# Designing a minibinder against a C40 family peptidase

A tryptophan on a loop of the target marks this binding site, with a lysine beside it and tyrosines and an asparagine nearby. The target is a C40 family peptidase from Bacilli, possibly one domain of a larger protein.

Target sequence: MDGGNFHYGELISEYIGGSGANISGDFKIVLAEIEKYQGWPYKWGGKSPTQGFDCSGLTSWGLKQIGIDLPSYALSQYELTEPIDPSQAQPGDLIFFKGTYQSPDHISHVGFYIDENTMYDSENAGIGYHSWKTPYWQQHFAGIHRVKR

Starting minibinder, 94 residues: QRHHTAEEFEDAVHILQPLWPQAMYLITEQGFTPAVREQARALMKRAVDLLEDFLPPEVIERFRRVANDGNITEEGVERFFQEFARELRKAAAQ

A model of the two together, with the target as the first chain:
Amino acid sequence: MDGGNFHYGELISEYIGGSGANISGDFKIVLAEIEKYQGWPYKWGGKSPTQGFDCSGLTSWGLKQIGIDLPSYALSQYELTEPIDPSQAQPGDLIFFKGTYQSPDHISHVGFYIDENTMYDSENAGIGYHSWKTPYWQQHFAGIHRVKR
Amino acid sequence: QRHHTAEEFEDAVHILQPLWPQAMYLITEQGFTPAVREQARALMKRAVDLLEDFLPPEVIERFRRVANDGNITEEGVERFFQEFARELRKAAAQ
């Protein structure tokens, strides 16, 4: 069970190797780009390596590397992507959260789904791999969506 | 200083989630007026009050002094939260 260090690269490579017509095959390219920024602090309004990244800036930047243009705005990403059953989630799907701060928007946070326990996002703890199964994130969970070309 | 479990530190980092983006949202939507500065400072003070037992007293007092700075800049608000999150991560790794 507790057999040593978690190896994100190995896990991701194994998981996304079987993808069909979705973006999961291209997600290796996205992840290779955004892992360059692992450990960077969250930056409100950031959407480029020069600026730094907020939650939707990171997802927008990552998807741009494979030719997908989504706005750097979490609610727009939610509205422009297709909701899926979480049990069918795959690496590269977007994971959304609600009510993490007070605003008129239904959606307040977004990251990349990695696996049933892990997302890759820019959040208060910085850019990196984080559990979305904590009580806090579960309380705010708003769904998993698939990016379509 | 109190000893905390890894789970307690994970919960502590989440305390910043409704505070930091809230401050930046207010600044973005309304501009950094004196009234918005005071609201941002209130969120900063709330972070200090809620998390004072998670960091060494001398570190907390540095953050408290910044939160009490009536002339804090817009850039200073975000730097406060970035540095606070960094200190929490550092403490959790100890």

The tryptophan is the target's W44, and the binder meets the site through helices 1 and 4. Every structure here is modeled, so read each effect on binding as a prediction, not a measurement. Each step mutates the baseline, meaning the best design so far.

## 1. E78D and R89Q

Modeling E78D with R89Q, both in helix 4, suggests much poorer binding to the target. The binder's E78 forms a salt bridge with target K43, packs against K43 and W44, and hydrogen bonds to the W44 backbone. Aspartate, one carbon shorter, keeps only the salt bridge. Q89 retains the arginine's packing and backbone hydrogen bond at target A125. Lost reach at 78 is a plausible cause, though the charge removed at 89 may also matter.

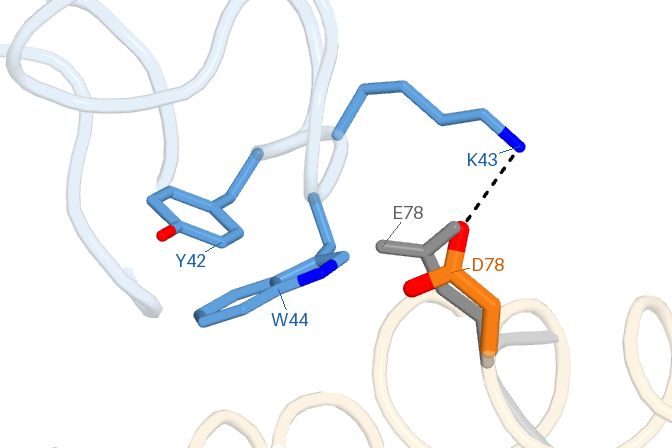
E78D beside target Y42, K43 and W44, with the old side chain gray, the new one orange and target residues blue. Here and below, any dashes link polar atoms that lie close in one sampled model; the discussion ignores those that don't recur across predictions.

## 2. P18R and Y25E

The predicted effect of P18R with Y25E, both in helix 1, is strongly unfavorable. The binder's P18 only grazes the target, whereas Y25 lies against target W44, Y101, S103 and P104. The variant cannot be placed reliably. A carboxylate would seem a poor substitute for a ring among these largely nonpolar neighbors, but the two mutations cannot be separated.

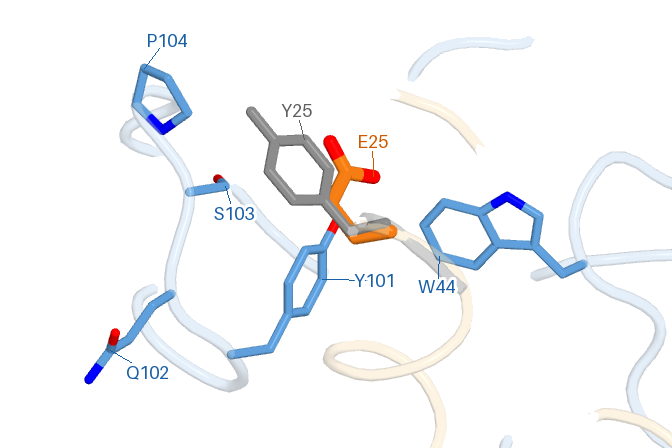
Y25E laid onto the earlier design's pose, near target W44, Y101, S103 and P104.

## 3. P21A

The P21A variant is predicted to bind far less tightly than the baseline. Alanine still touches target Y101, as proline does, but other parts of helix 1 change. The binder's L16 loses its backbone hydrogen bond to target N124, and Q17 trades packing on target T100 and Y136 for N124. Proline may shape the helix in a way that positions these neighbors.

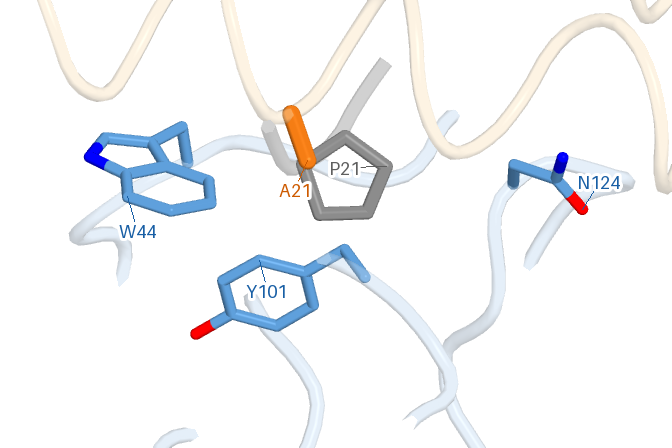
P21A with target W44, Y101 and N124.

## 4. Q22S and E78D

Modeling Q22S with E78D points to much weaker binding. In helix 1, the binder's Q22 rests on target Y101 and Q102 and hydrogen bonds to the Q102 backbone, while E78 holds target K43 and W44. Both replacements are shorter and may fall short of their partners, but no dependable pose emerges to show this.

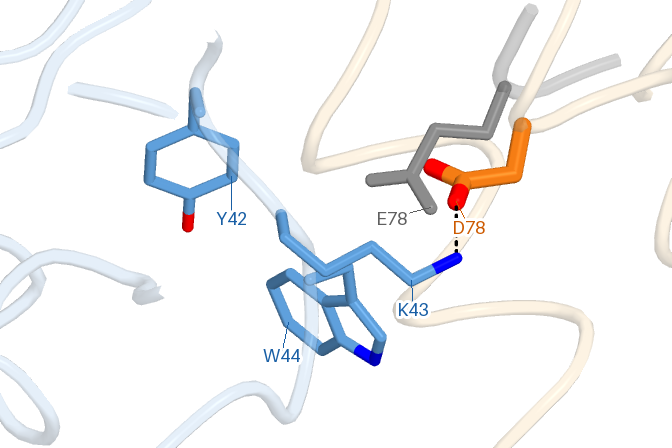
E78D near target Y42, K43 and W44.

## 5. V13L and Q17N

The computed effect of V13L with Q17N, both in helix 1, is favorable. Leucine covers target A125, as valine does, with a larger nonpolar side chain. Asparagine keeps the glutamine's hydrogen bond to target N124 and its packing on Y136, while giving up T100 and W137. The binder's H14 gains a hydrogen bond to target T134. Either mutation could supply the improvement, and both enter the baseline.

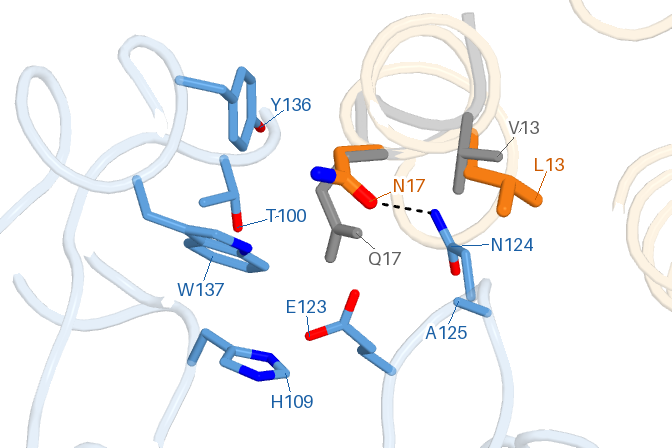
Q17N and V13L with target T100, N124, A125, Y136 and W137.

## 6. P18K and M24T

The variant carrying P18K and M24T in helix 1 is expected to bind far less tightly than the baseline. The binder's P18 only brushes target T100 and Y136, and M24 leans on target W44. The variant's pose is too uncertain to read. Short, branched threonine may cover the indole poorly, and losing proline may alter the helix; neither effect is isolated.

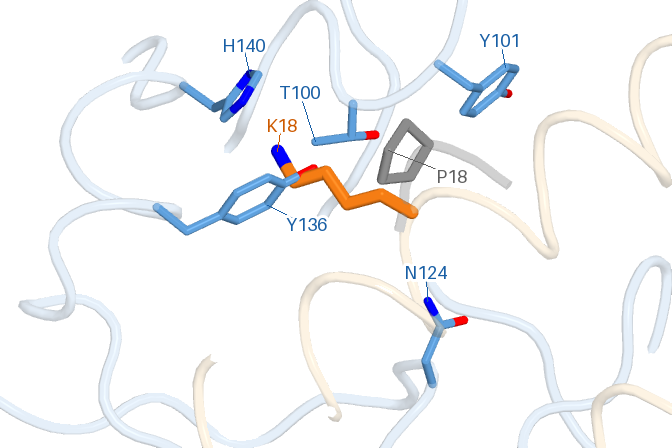
P18K laid onto the earlier design's pose, near target T100, Y101 and Y136.

## 7. Q82E

Modeling Q82E in helix 4 suggests much poorer binding. The glutamine packs on target P41 and hydrogen bonds to the Y42 backbone. Glutamate makes only glancing contact with Y42 and K43, and the binder's E78 stops packing on target W44. The two side chains are nearly the same shape, so the likely loss is the amide's ability to donate a hydrogen bond, which a carboxylate lacks.

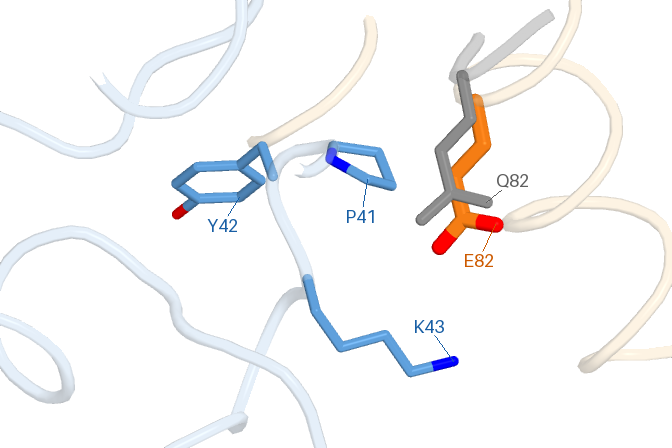
Q82E beside target P41, Y42 and K43.

## 8. T28S

The predicted effect of T28S in helix 1 is essentially null. Threonine hydrogen bonds to target W44, while serine hardly reaches it. The hydrogen bond from the binder's H14 to target T134 also disappears. Neither bond appears to contribute much, and the baseline keeps T28.

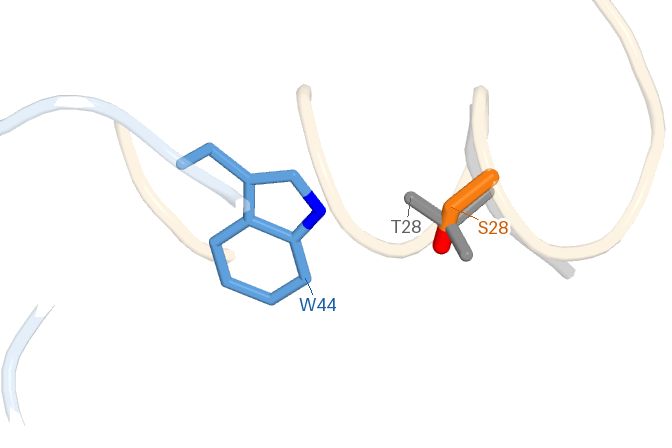
T28S next to target W44.

## 9. M24Q

The M24Q variant is predicted to bind the target far less tightly than the baseline. Glutamine still lies against target W44, but the binder's E78 no longer packs there. Methionine's flexible, nonpolar thioether probably suits the indole better than a polar amide of similar length. That reading also fits the variant containing M24T.

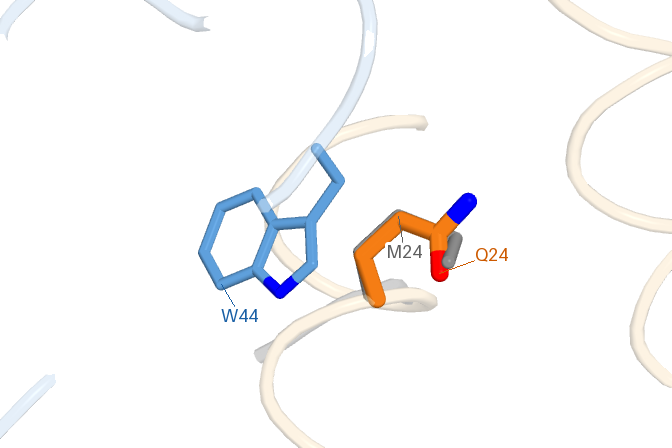
M24Q against target W44.

## 10. Y25F

Modeling Y25F suggests roughly unchanged binding. Phenylalanine preserves the tyrosine's packing on target W44, Y101, S103 and P104. The ring therefore seems to do the work, with the hydroxyl dispensable, consistent with the poor prediction for the pair containing Y25E. The baseline retains Y25.

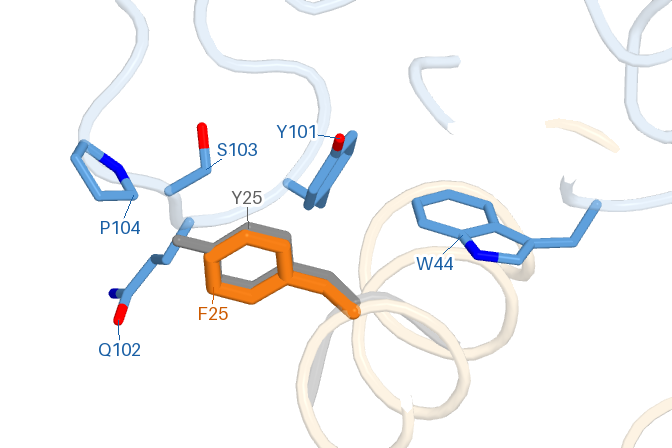
Y25F among target W44, Y101, S103 and P104.

## 11. E78D and Q82F

The computed effect of E78D with Q82F is strongly unfavorable. Aspartate again keeps only the salt bridge to target K43. Phenylalanine packs on target P41 but cannot hydrogen bond to the Y42 backbone. Around target N124, the binder's L13 gains contact while W20 loses its packing and L16 its backbone hydrogen bond. Both mutations remove a bond to the backbone of the same target loop, so either could be responsible.

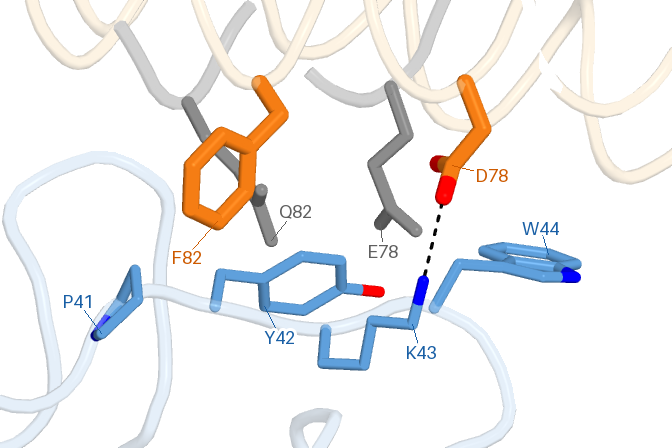
E78D and Q82F along target P41, Y42, K43 and W44.

## 12. Q22K

The Q22K variant is expected to bind less tightly than the baseline. Lysine hydrogen bonds to target Q102, but loses the glutamine's bond to that residue's backbone and its packing on Y101 and Q102. The binder's Y25 also comes off target Y101, and L16 loses its backbone bond to target N124. The amide seems to fit this loop more closely than a long, charged side chain.

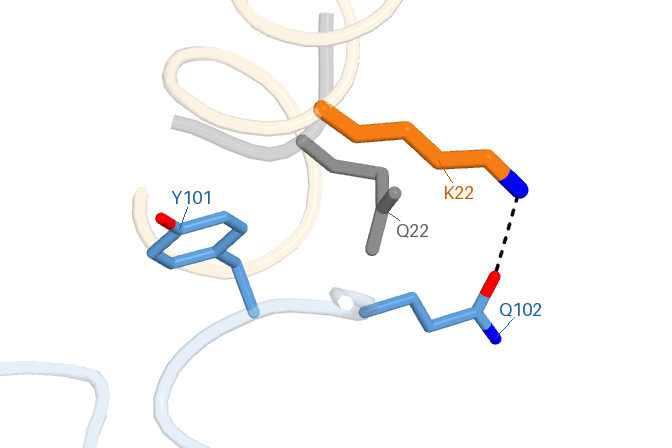
Q22K beside target Y101 and Q102.

## 13. E78R and A85R

Modeling E78R with A85R, both in helix 4, indicates much weaker binding. The first replaces the acidic partner of target K43 with a positive charge. The second puts a long side chain where alanine only skims target N124. Repulsion and crowding are both plausible, but the variant has no trustworthy pose to distinguish them.

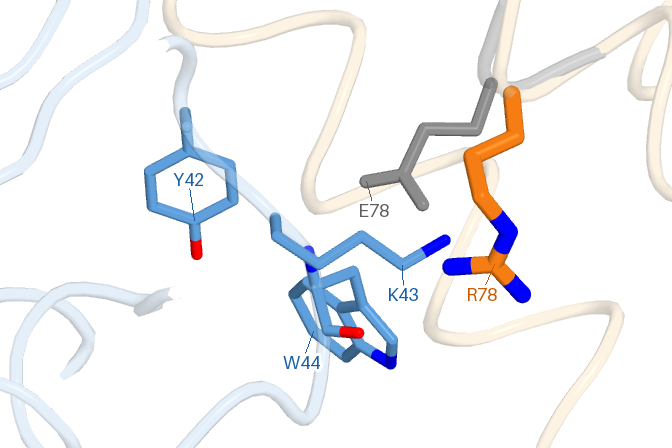
E78R laid onto the earlier design's pose, near target Y42, K43 and W44.

## 14. P21Y and T28W

The predicted effect of P21Y with T28W is strongly unfavorable. The binder's P21 sits against target Y101, and T28 hydrogen bonds to target W44. With large rings at both positions, the binder finds no reliable placement. They may overfill the space, and the loss of proline may be enough by itself, as with P21A.

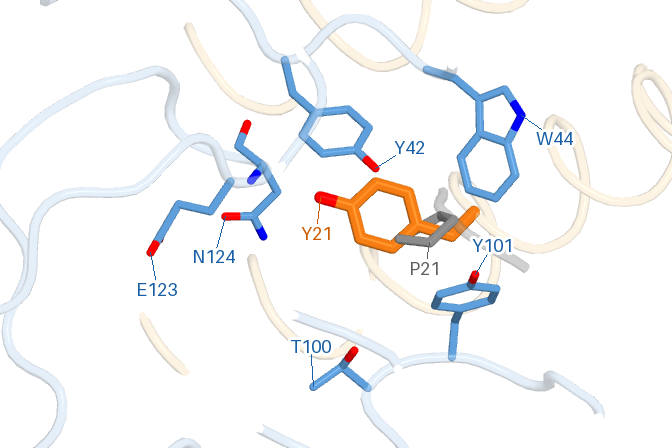
P21Y among target Y42, W44, Y101 and N124.

## 15. W20H

The W20H variant is predicted to bind the target more tightly than the baseline. In helix 1, histidine keeps the tryptophan's packing on target Y42 and N124 and adds a hydrogen bond to N124, while the binder's N17 loses its own bond there. The binder's P21 now touches target W44, and R89 bonds to the backbone of target G39. A smaller, more polar ring appears to suit the asparagine's surroundings. H20 is carried forward.

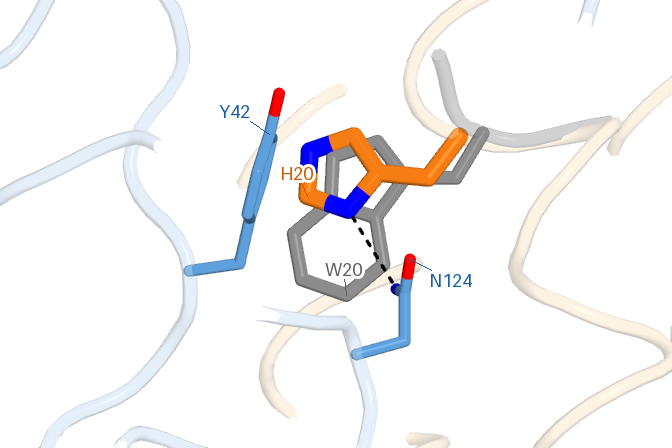
W20H with target Y42 and N124.

## 16. L13F and R46Q

Modeling L13F with R46Q suggests better binding. Phenylalanine extends the leucine's packing on target A125 to N124 as well. Position 46, in helix 2, has no consistent target contact before or after, and the binder's R89 loses its bond to target G39. The broader ring is the more direct explanation, though an indirect effect of R46Q cannot be excluded. Both mutations join the baseline.

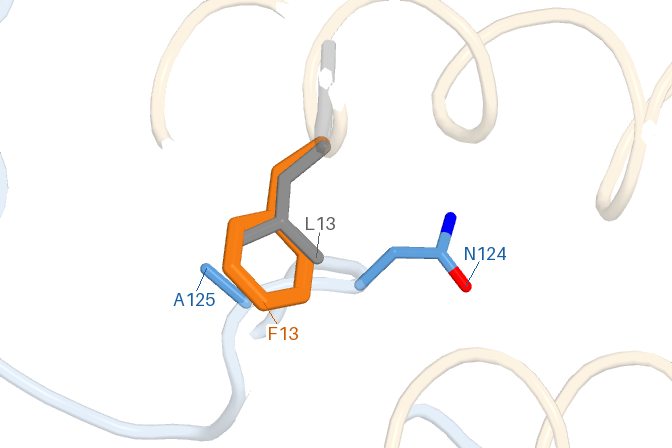
L13F against target N124 and A125.

## 17. F13Y

The computed effect of F13Y on binding is about neutral. Tyrosine stays on target A125 but loses the packing on N124, and the binder's E10 now lies near the like charge of target E123. Neither change appears to cost much, and the hydroxyl brings no evident benefit. F13 stays.

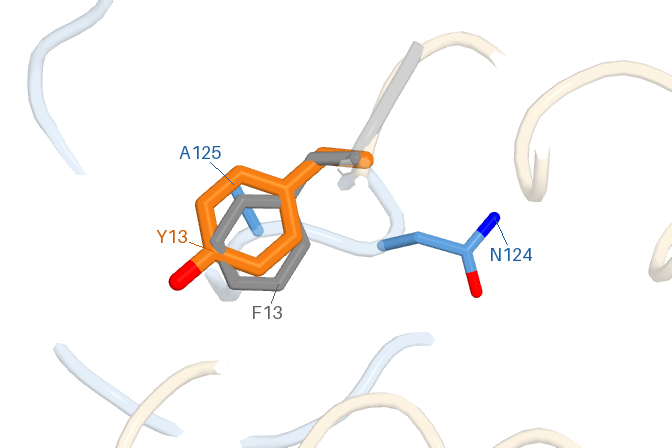
F13Y beside target N124 and A125.

## The resulting design

The best design is the one from step 16, carrying V13F, Q17N, W20H and R46Q relative to the start.

Final sequence: QRHHTAEEFEDAFHILNPLHPQAMYLITEQGFTPAVREQARALMKQAVDLLEDFLPPEVIERFRRVANDGNITEEGVERFFQEFARELRKAAAQ

It is predicted to bind far better than the starting design, and its interface is modeled with confidence. In this model the binder's N17 again hydrogen bonds to target N124, alongside H20.

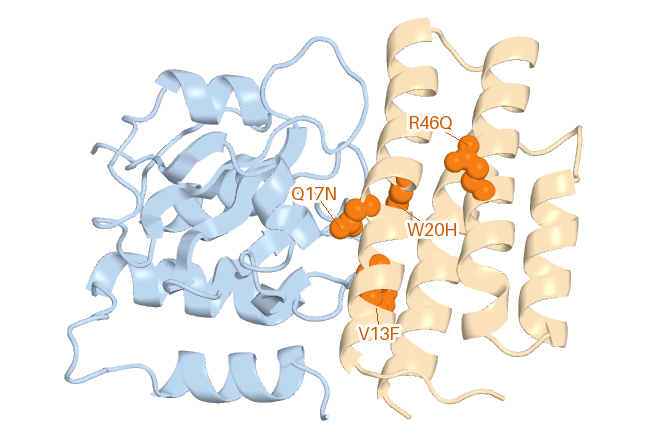
The whole final complex, with the target pale blue, the binder pale orange and side chains that differ from the start as orange spheres.

## What this target wants from a binder

Around target W44 and Y101, the predictions favor close, largely nonpolar packing from helix 1: proline at binder position 21, methionine at 24 and a tyrosine or phenylalanine ring at 25. Glutamine at 22 is preferred to lysine for engaging target Y101 and Q102. Position 28 accepts threonine or serine.

Along the target loop from P41 to W44, they favor helix 4 side chains that reach the backbone: glutamate at 78, which also pairs with target K43, and glutamine at 82. Every variant that changes E78 fares much worse, although each carries a second mutation.

The predicted gains come from designs altered near target N124 and A125. They favor histidine at binder position 20, phenylalanine or tyrosine at 13, and asparagine at 17. Only the histidine's benefit is shown in isolation.

The predictions argue most directly against alanine at 21, a polar amide at 24, lysine at 22 and an acid at 82. On evidence from paired mutations, they also discourage shortening or reversing the charge of E78, putting an acid at 25, replacing P18 with a basic residue, and adding bulk at 21, 28 or 85.